Computed single mutations in a 63-residue minibinder against a bacterial ADP-ribosyltransferase family protein

The target is a HYD1 signature containing ADP-ribosyltransferase family protein from Bacteria.

Target sequence: MAGFEPSVSLGTAPKGTTLYHYTNQKGLNGILESKEIWPSLKANNPKDARFGDGHYLSDIKPGTKSPKELALSFVRVPNQHKFTHFVEIDVSGLEIHQGVNRKDVFIIFGNQNLDISNRIVSSGKVECG

Starting binder sequence: SSDARFDARMADFAAFLRRIRGLSEISASDRRQMRRYERMLGIDDMDLDEALDLLDYLEAENQ

Predicted starting complex, target first:
């Protein structure tokens, strides 16, 4: 797919590997109800799927960056309303990719929902500052 | 608060971006200064197009 930013495979995630999915309140409520994460799709919003269709995660720990800082990191504008909540997800056994130019961005490629019913480690509101 | 420090750094970055937006060429020293702002703001490798889109966002917010 021409136009995607480069990423590199990190292979299958080792046992015990966790990453964070950042979202807003409505998104967190939906995730906890359904126990699924919906993928970011280029067809819906290319800025949300810069590396390709898939599930976008980060190793930035909740509380170390404010919602403005998270948004600057992820979407390059400090929109304080986009990334106010998180889900910590056990990604062991999943194929993980990392952004070449965005080291705090990890992708599980795919165009289908990701079942996380047995993978949720923690969740909550981003509390920083 | 941490937002106040972030906002101050962002204002400095915006002023820098306004200056380079008016240039026909971006010098090596301006590229180095941009990387310094990236480190200050805690972000990896922002390209110029992203930075100018950010400036547009910031200017719209100040209306």
């Amino acid at each position: 797919m021409a136009g995607f930013e480069p990423s590199v495979s990190l292979g299958t995630a080792p046992k015990g590997t966790t990453l964070y999915h950042y979202t807003n309140q409505k998104g967190l409520n939906g995730i906890l109800e359904s126990k699924e994460i919906w993928p970011s799709l280029k067809a819906n919003n290319p800025k949300d799927a810069r590396f390709g269709d898939g599930h976008y995660l980060s190793d930035i720990k909740p509380g170390t960056k404010s919602p403005k800082e998270l948004a600057l990191s992820f979407v390059r504008v400090p929109n304080q309303h986009k990334f106010t909540h998180f889900v910590e997800i056990d990604v062991s056994g999943l194929e993980i990719h990392q952004g070449v130019n965005r080291k705090d961005v990890f992708i599980i490629f795919g165009n289908q929902n990701l079942d996380i019913s047995n993978r949720i480690v923690s969740s909550g509101k981003v509390e920083c500052g | 608060s941490s937002d106040a420090r972030f906002d101050a750094r962002m204002a400095d970055f915006a002023a820098f971006l306004r200056r380079i937006r008016g240039l026909s060429e971006i010098s090596a020293s301006d590229r180095r200064q941009m990387r310094r702002y990236e480190r200050m703001l805690g972000i990896d490798d922002m390209d110029l197009d992203e930075a100018l889109d950010l400036l547009d966002y910031l200017e719209a917010e100040n209306q």

The structures here, and every effect on binding, are a prediction model's reasonable guesses; nothing was measured.

Step 1 was F6Y, made on the starting design. Predicted binding was much weaker, so the starting design remained the parent. F6 sits on the binder's first helix, where its ring rested against the target's K68, E69, L72 and P78. With tyrosine there, the model could no longer place the binder with confidence, so no new contacts can be read. The two side chains differ only by a hydroxyl, which suggests that this largely greasy spot tolerates little added polarity or bulk.

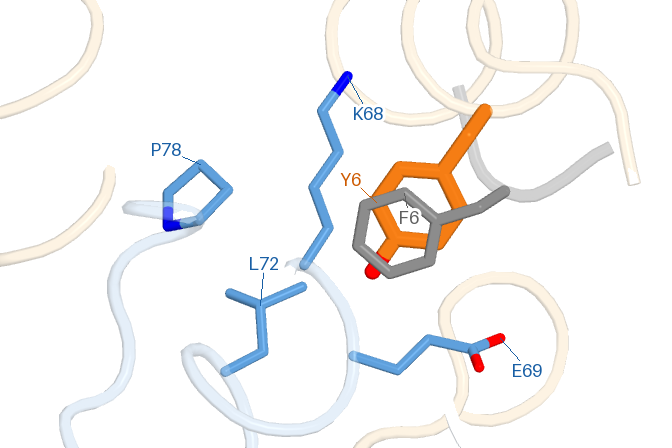
Close-up of F6Y with the target's K68, E69, L72 and P78; the old side chain is gray, the new one orange and the target's residues blue. Only one of the repeated predictions is pictured each time, with dashes for its possible hydrogen bonds; the text follows the consensus of the predictions, so the two can differ.

Step 2 was D44E, in the loop between the binder's second and third helices. Computed binding went up, and the mutation was carried forward into a new parent. In the starting design, D44 made a backbone hydrogen bond to the target's R76, and its side chain hydrogen-bonded to the backbone of the target's K103. E44 kept the first of these, but the second was absent from the model. Glutamate keeps the negative charge on a slightly longer side chain, yet the contacts listed do not explain the gain.

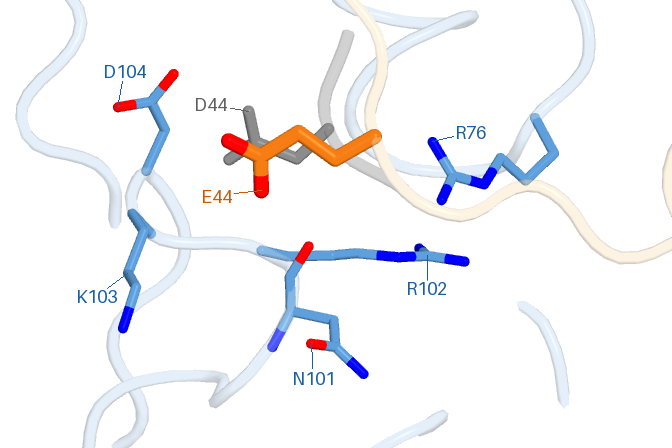
Close-up of D44E with the target's R76, N101, R102, K103 and D104.

Step 3 was F6Y again, now on the parent carrying E44. It was again predicted to bind far more weakly, and the parent did not change. F6 still lay on the target's K68, E69, L72 and P78 before the swap, and once more the tyrosine version gave no pose reliable enough to interpret. The change at position 44 had therefore not made room for the extra hydroxyl, which fits the idea that this site prefers a purely nonpolar ring.

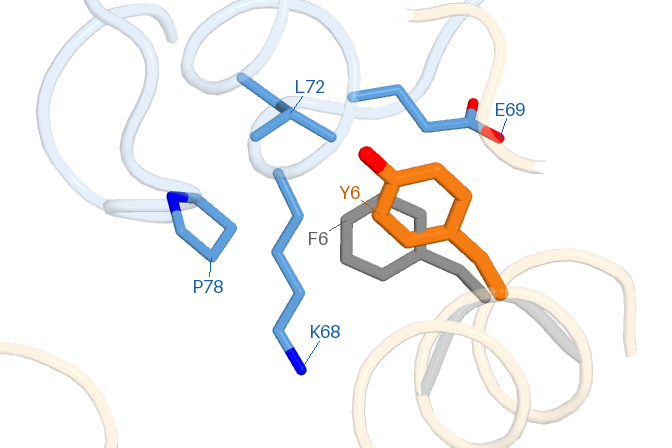
Close-up of F6Y, the variant laid onto the earlier design's pose, with the target's K68, E69, L72 and P78.

Step 4 was E50Q, on the binder's third helix. Predicted binding was reduced, and the parent stayed in place. The binder's E50 formed salt bridges with three target arginines, R50, R76 and R102, although it also sat near the target's E5, a like charge. Q50 still lay against R76, but the salt bridges were gone. Glutamine is nearly the same size as glutamate and has no charge, so the loss probably reflects the missing negative charge among those arginines.

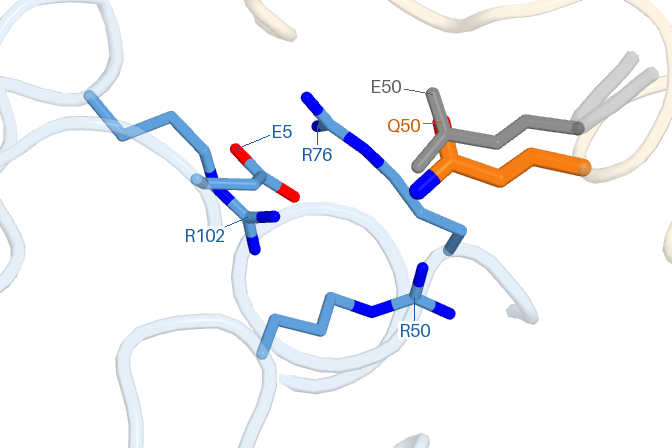
Close-up of E50Q with the target's E5, R50, R76 and R102.

Step 5 was E50A, at the same position and on the same parent. Computed binding went down sharply, and the mutation was not kept. Alanine removed the salt bridges to the target's R50, R76 and R102, and A50 made no steady contact of its own. Elsewhere, the binder's D45 picked up a backbone hydrogen bond to R76, which evidently did not make up for the change. Alanine lacks both the charge and the reach of glutamate, a likely reason for the large drop.

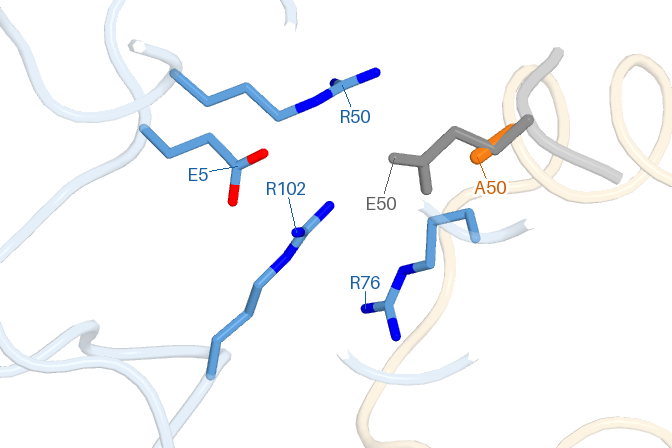
Close-up of E50A with the target's E5, R50, R76 and R102.

Step 6 was D7A, on the first helix, next to F6. The variant was predicted to bind much more weakly, and the parent held. D7 had one listed partner, a salt bridge with the target's K68. The model gave no trustworthy arrangement for the alanine version, so its contacts cannot be compared directly. Still, a small neutral side chain cannot pair with a lysine, and losing that charge pairing is the simplest explanation.

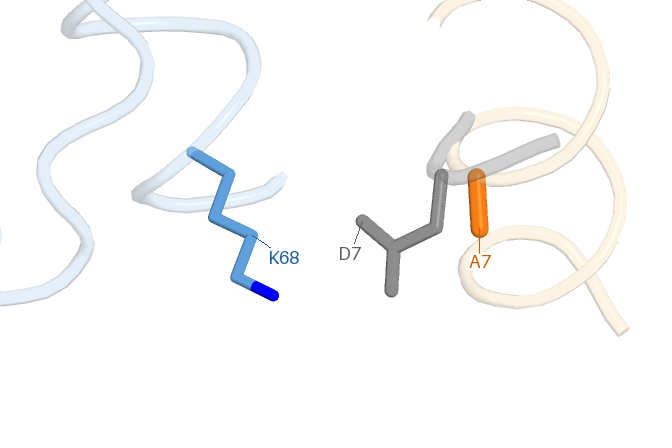
Close-up of D7A with the target's K68.

Step 7 was Y57D, on the third helix. Predicted binding was far weaker, and the parent was unchanged. Y57 had laid its aromatic ring against the target's V77, P78 and N79. The aspartate version could not be docked with any certainty. Replacing a large ring with a small charged group probably cost the contact with V77 and P78, both nonpolar, and offered them nothing suitable in return.

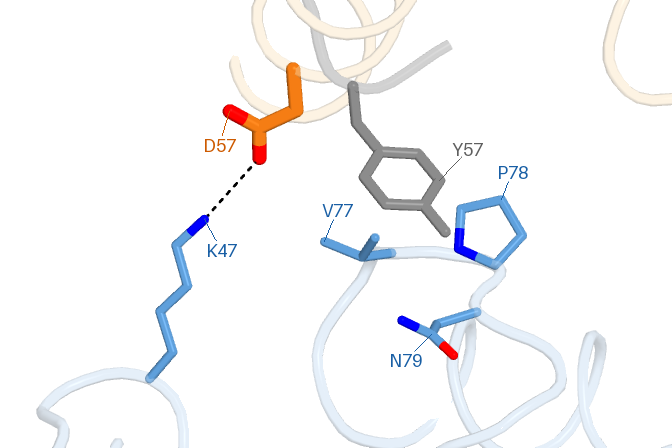
Close-up of Y57D with the target's K47, V77, P78 and N79.

Step 8 was D45N, in the loop beside E44. Computed binding went up by a large margin, and the design with both E44 and N45 became the parent. D45 had rested against the target's N101 without a listed hydrogen bond. N45 kept that contact and added two: its side chain hydrogen-bonded to the backbone of N101, and its own backbone hydrogen-bonded to the target's R76. Asparagine is about the size of aspartate but neutral and polar, and the added hydrogen bonds plausibly account for at least part of the gain.

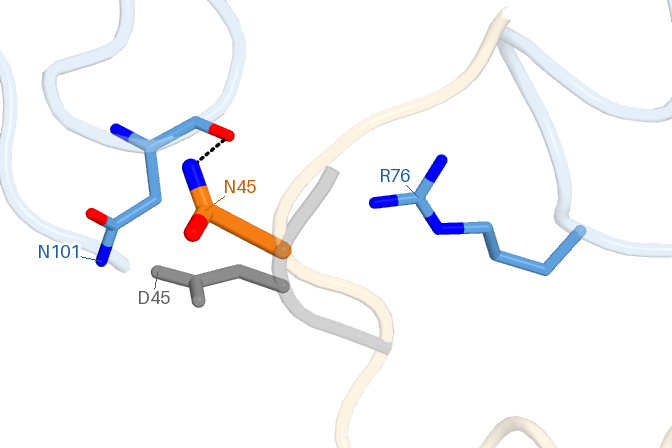
Close-up of D45N with the target's R76 and N101.

Step 9 was G42Y, at the start of the same loop. The mutation was predicted to weaken binding greatly, and the parent stayed. G42 has no side chain, and its backbone hydrogen-bonded to the target's K65. Y42 kept that bond and gained another from its backbone to the target's S73. Other contacts disappeared, however: the binder's L41 with L72, L54 with P78, and Y57 with N79. The bulk of tyrosine may have disturbed the neighboring nonpolar contacts, at a cost greater than one extra hydrogen bond could repay.

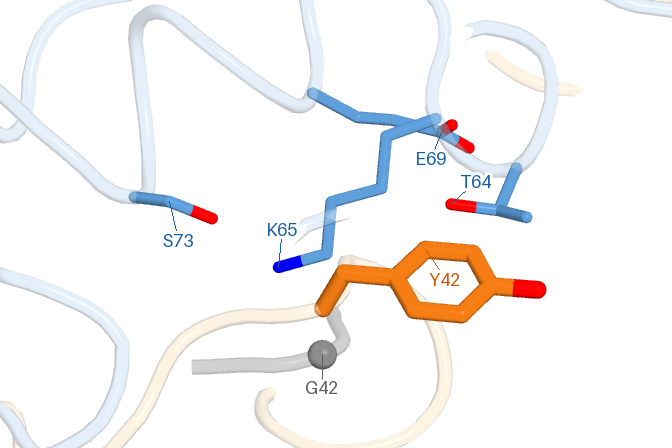
Close-up of G42Y with the target's T64, K65, E69 and S73.

Step 10 was M10L, on the first helix. Predicted binding was essentially unchanged, and the parent was retained. M10 touched the target's L72, whereas L10 touched P78 instead. At the same time, the binder's F6 lost its contact with P78, and Y57 lost its contact with N79. Methionine and leucine are both nonpolar and similar in size, which may be why this reshuffling made no real difference overall.

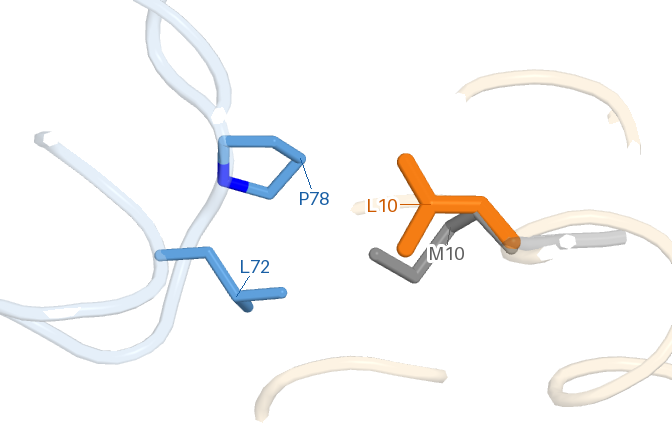
Close-up of M10L with the target's L72 and P78.

Step 11 was E44S, at the loop position changed earlier from aspartate. Computed binding stayed about level, so the parent kept its glutamate. In this parent, E44 made a backbone hydrogen bond to the target's R76 and a side-chain hydrogen bond to the backbone of K103. S44 kept only the first. Serine is small, polar and uncharged, so neither the negative charge nor the K103 bond appears essential here.

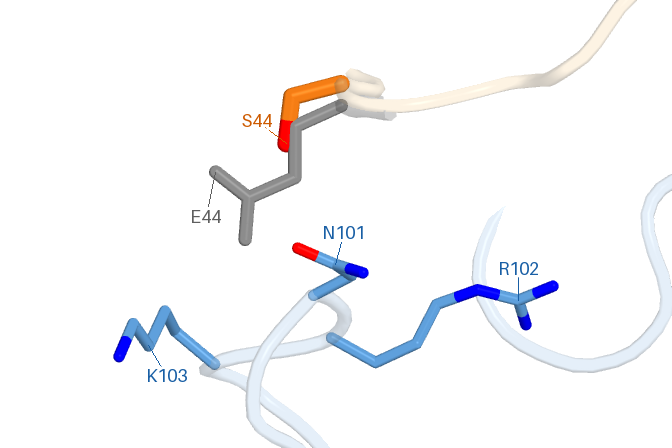
Close-up of E44S with the target's N101, R102 and K103.

Step 12 was S29A, on the second helix. Predicted binding was unchanged to within the model's resolution, and the parent carried on. Neither S29 nor A29 had a steady contact with the target. With no target residue nearby, trading a small polar side chain for a small nonpolar one had little to act on, which fits the flat result.

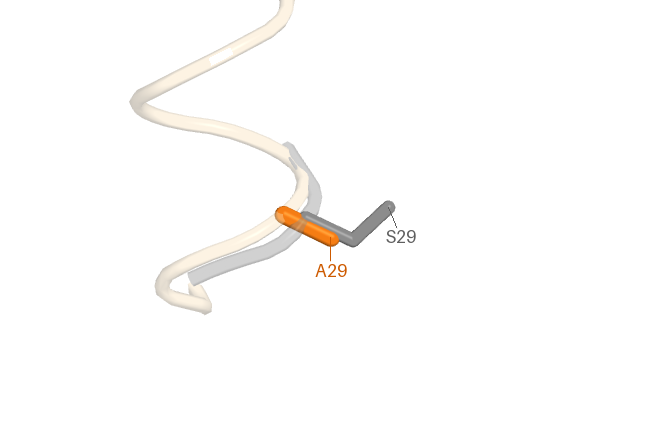
Close-up of S29A, where no target residue is close enough to be drawn.

Step 13 was E50Q, now tried on the parent with E44 and N45. Binding was predicted to be far weaker, and glutamate stayed at position 50. The binder's E50 again bridged the target's R50, R76 and R102, with the target's E5 close by. Q50 kept its contact with R76 and formed a hydrogen bond to it, but no salt bridge remained. That hydrogen bond seemingly could not replace a full negative charge shared among three arginines.

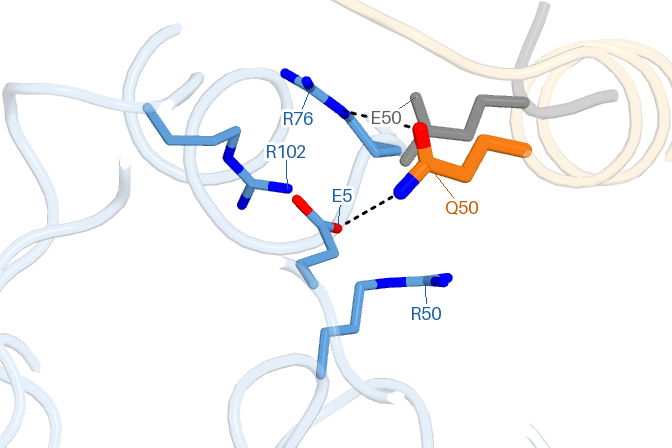
Close-up of E50Q in the parent with E44 and N45, with the target's E5, R50, R76 and R102.

Step 14 was E44L, back in the loop. Computed binding fell heavily, and the parent was left as it was. L44 kept the backbone hydrogen bond to the target's R76 but lost the side-chain bond to the backbone of K103, and the binder's L41 no longer touched L72. Since serine had also lost the K103 bond at little cost, that loss alone is a poor explanation. Leucine's nonpolar character is the likelier problem.

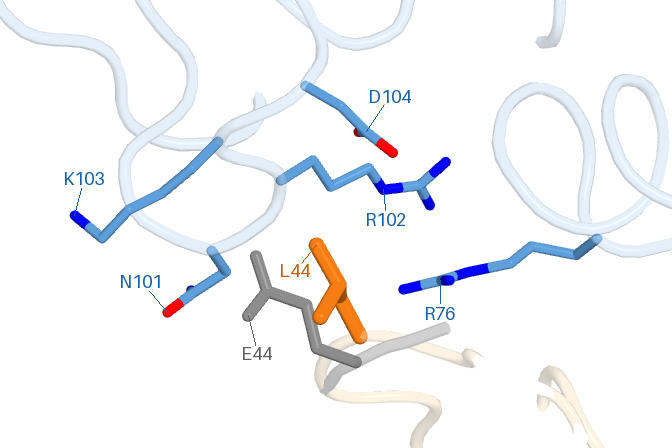
Close-up of E44L with the target's R76, N101, R102, K103 and D104.

Step 15 was L54Y, on the third helix. The variant was predicted to bind much more weakly, and the parent was kept. L54 had nestled against the target's L72, V77 and P78, all nonpolar. With tyrosine, the model reached no dependable pose. The new side chain is larger and carries a polar hydroxyl, so either its size or its polarity may have been poorly suited to this spot.

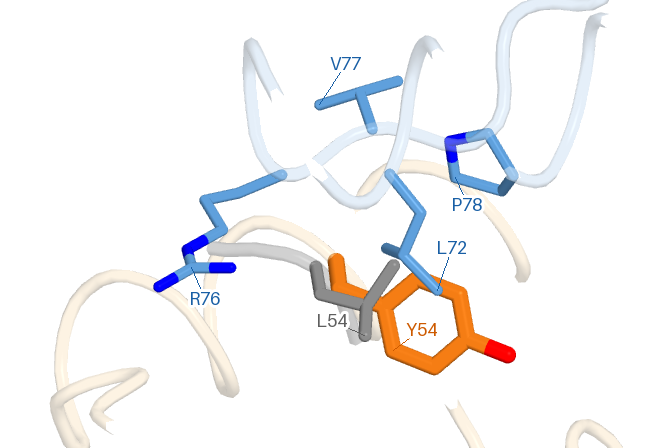
Close-up of L54Y with the target's L72, R76, V77 and P78.

Step 16 was G42W, at the loop glycine. Predicted binding was greatly reduced, and the glycine remained. G42 had offered its backbone hydrogen bond to the target's K65, and the tryptophan version had no binding arrangement the model could support. As with tyrosine at this position, a large aromatic side chain was heavily disfavored, which points to bulk as the probable fault.

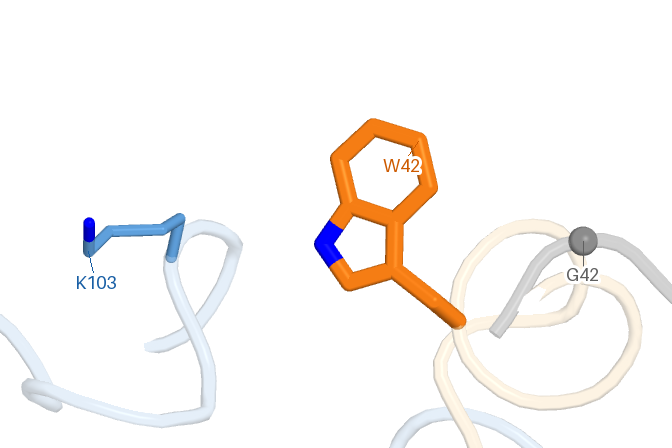
Close-up of G42W, the variant laid onto the earlier design's pose, with the target's K103.

Step 17 was L54Q, on the third helix. Computed binding dropped by a wide margin, and the parent stood. Leucine's contacts with the target's L72, V77 and P78 were replaced by no readable set, because the model was again unsure where the variant would sit. Glutamine is not much larger than leucine but is polar, so polarity alone may be enough to spoil this nonpolar contact.

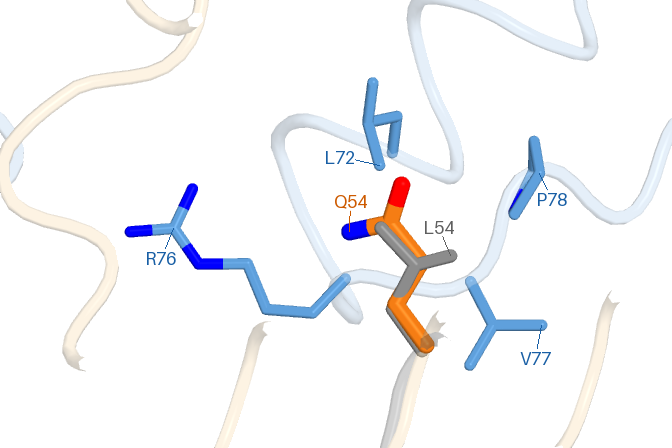
Close-up of L54Q with the target's L72, R76, V77 and P78.

The best design overall was therefore the parent from step 8, which differs from the start by D44E + D45N and is predicted to bind far more tightly.

Final binder sequence: SSDARFDARMADFAAFLRRIRGLSEISASDRRQMRRYERMLGIENMDLDEALDLLDYLEAENQ

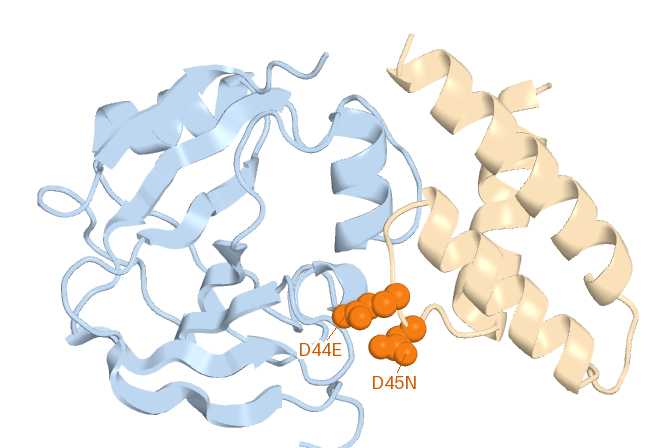
The whole final complex, with the target pale blue, the binder pale orange and the side chains that differ from the start shown as orange spheres.

The predictions favor a binder that matches two kinds of surface on this target. The first is a nonpolar patch around L72, V77 and P78. There the binder does best with phenylalanine at 6 and leucine at 54; tyrosine failed at both in the model, as did glutamine at 54. Position 57 favors tyrosine over aspartate, the only alternative tried. Position 10 is more forgiving, accepting methionine or leucine. L41, I43 and M46 also touch the target but were never varied, so their importance remains open.

The second surface is basic. Position 50 wants a negative charge facing the target's R50, R76 and R102, since neutral glutamine and alanine were both predicted to be worse. Position 7 likewise favors aspartate opposite K68, though only alanine was tested against it.

The loop between these regions calls for small or polar residues. Position 42 should stay glycine rather than take a large aromatic. Position 44 favored glutamate over aspartate, for reasons the contacts do not show; serine did about as well as glutamate, and leucine should be avoided. Position 45 favored asparagine, whose side chain can hydrogen-bond to the backbone of N101, although this was tested only with E44 already present. Position 29 lies away from the target, and changing it to alanine made no predicted difference.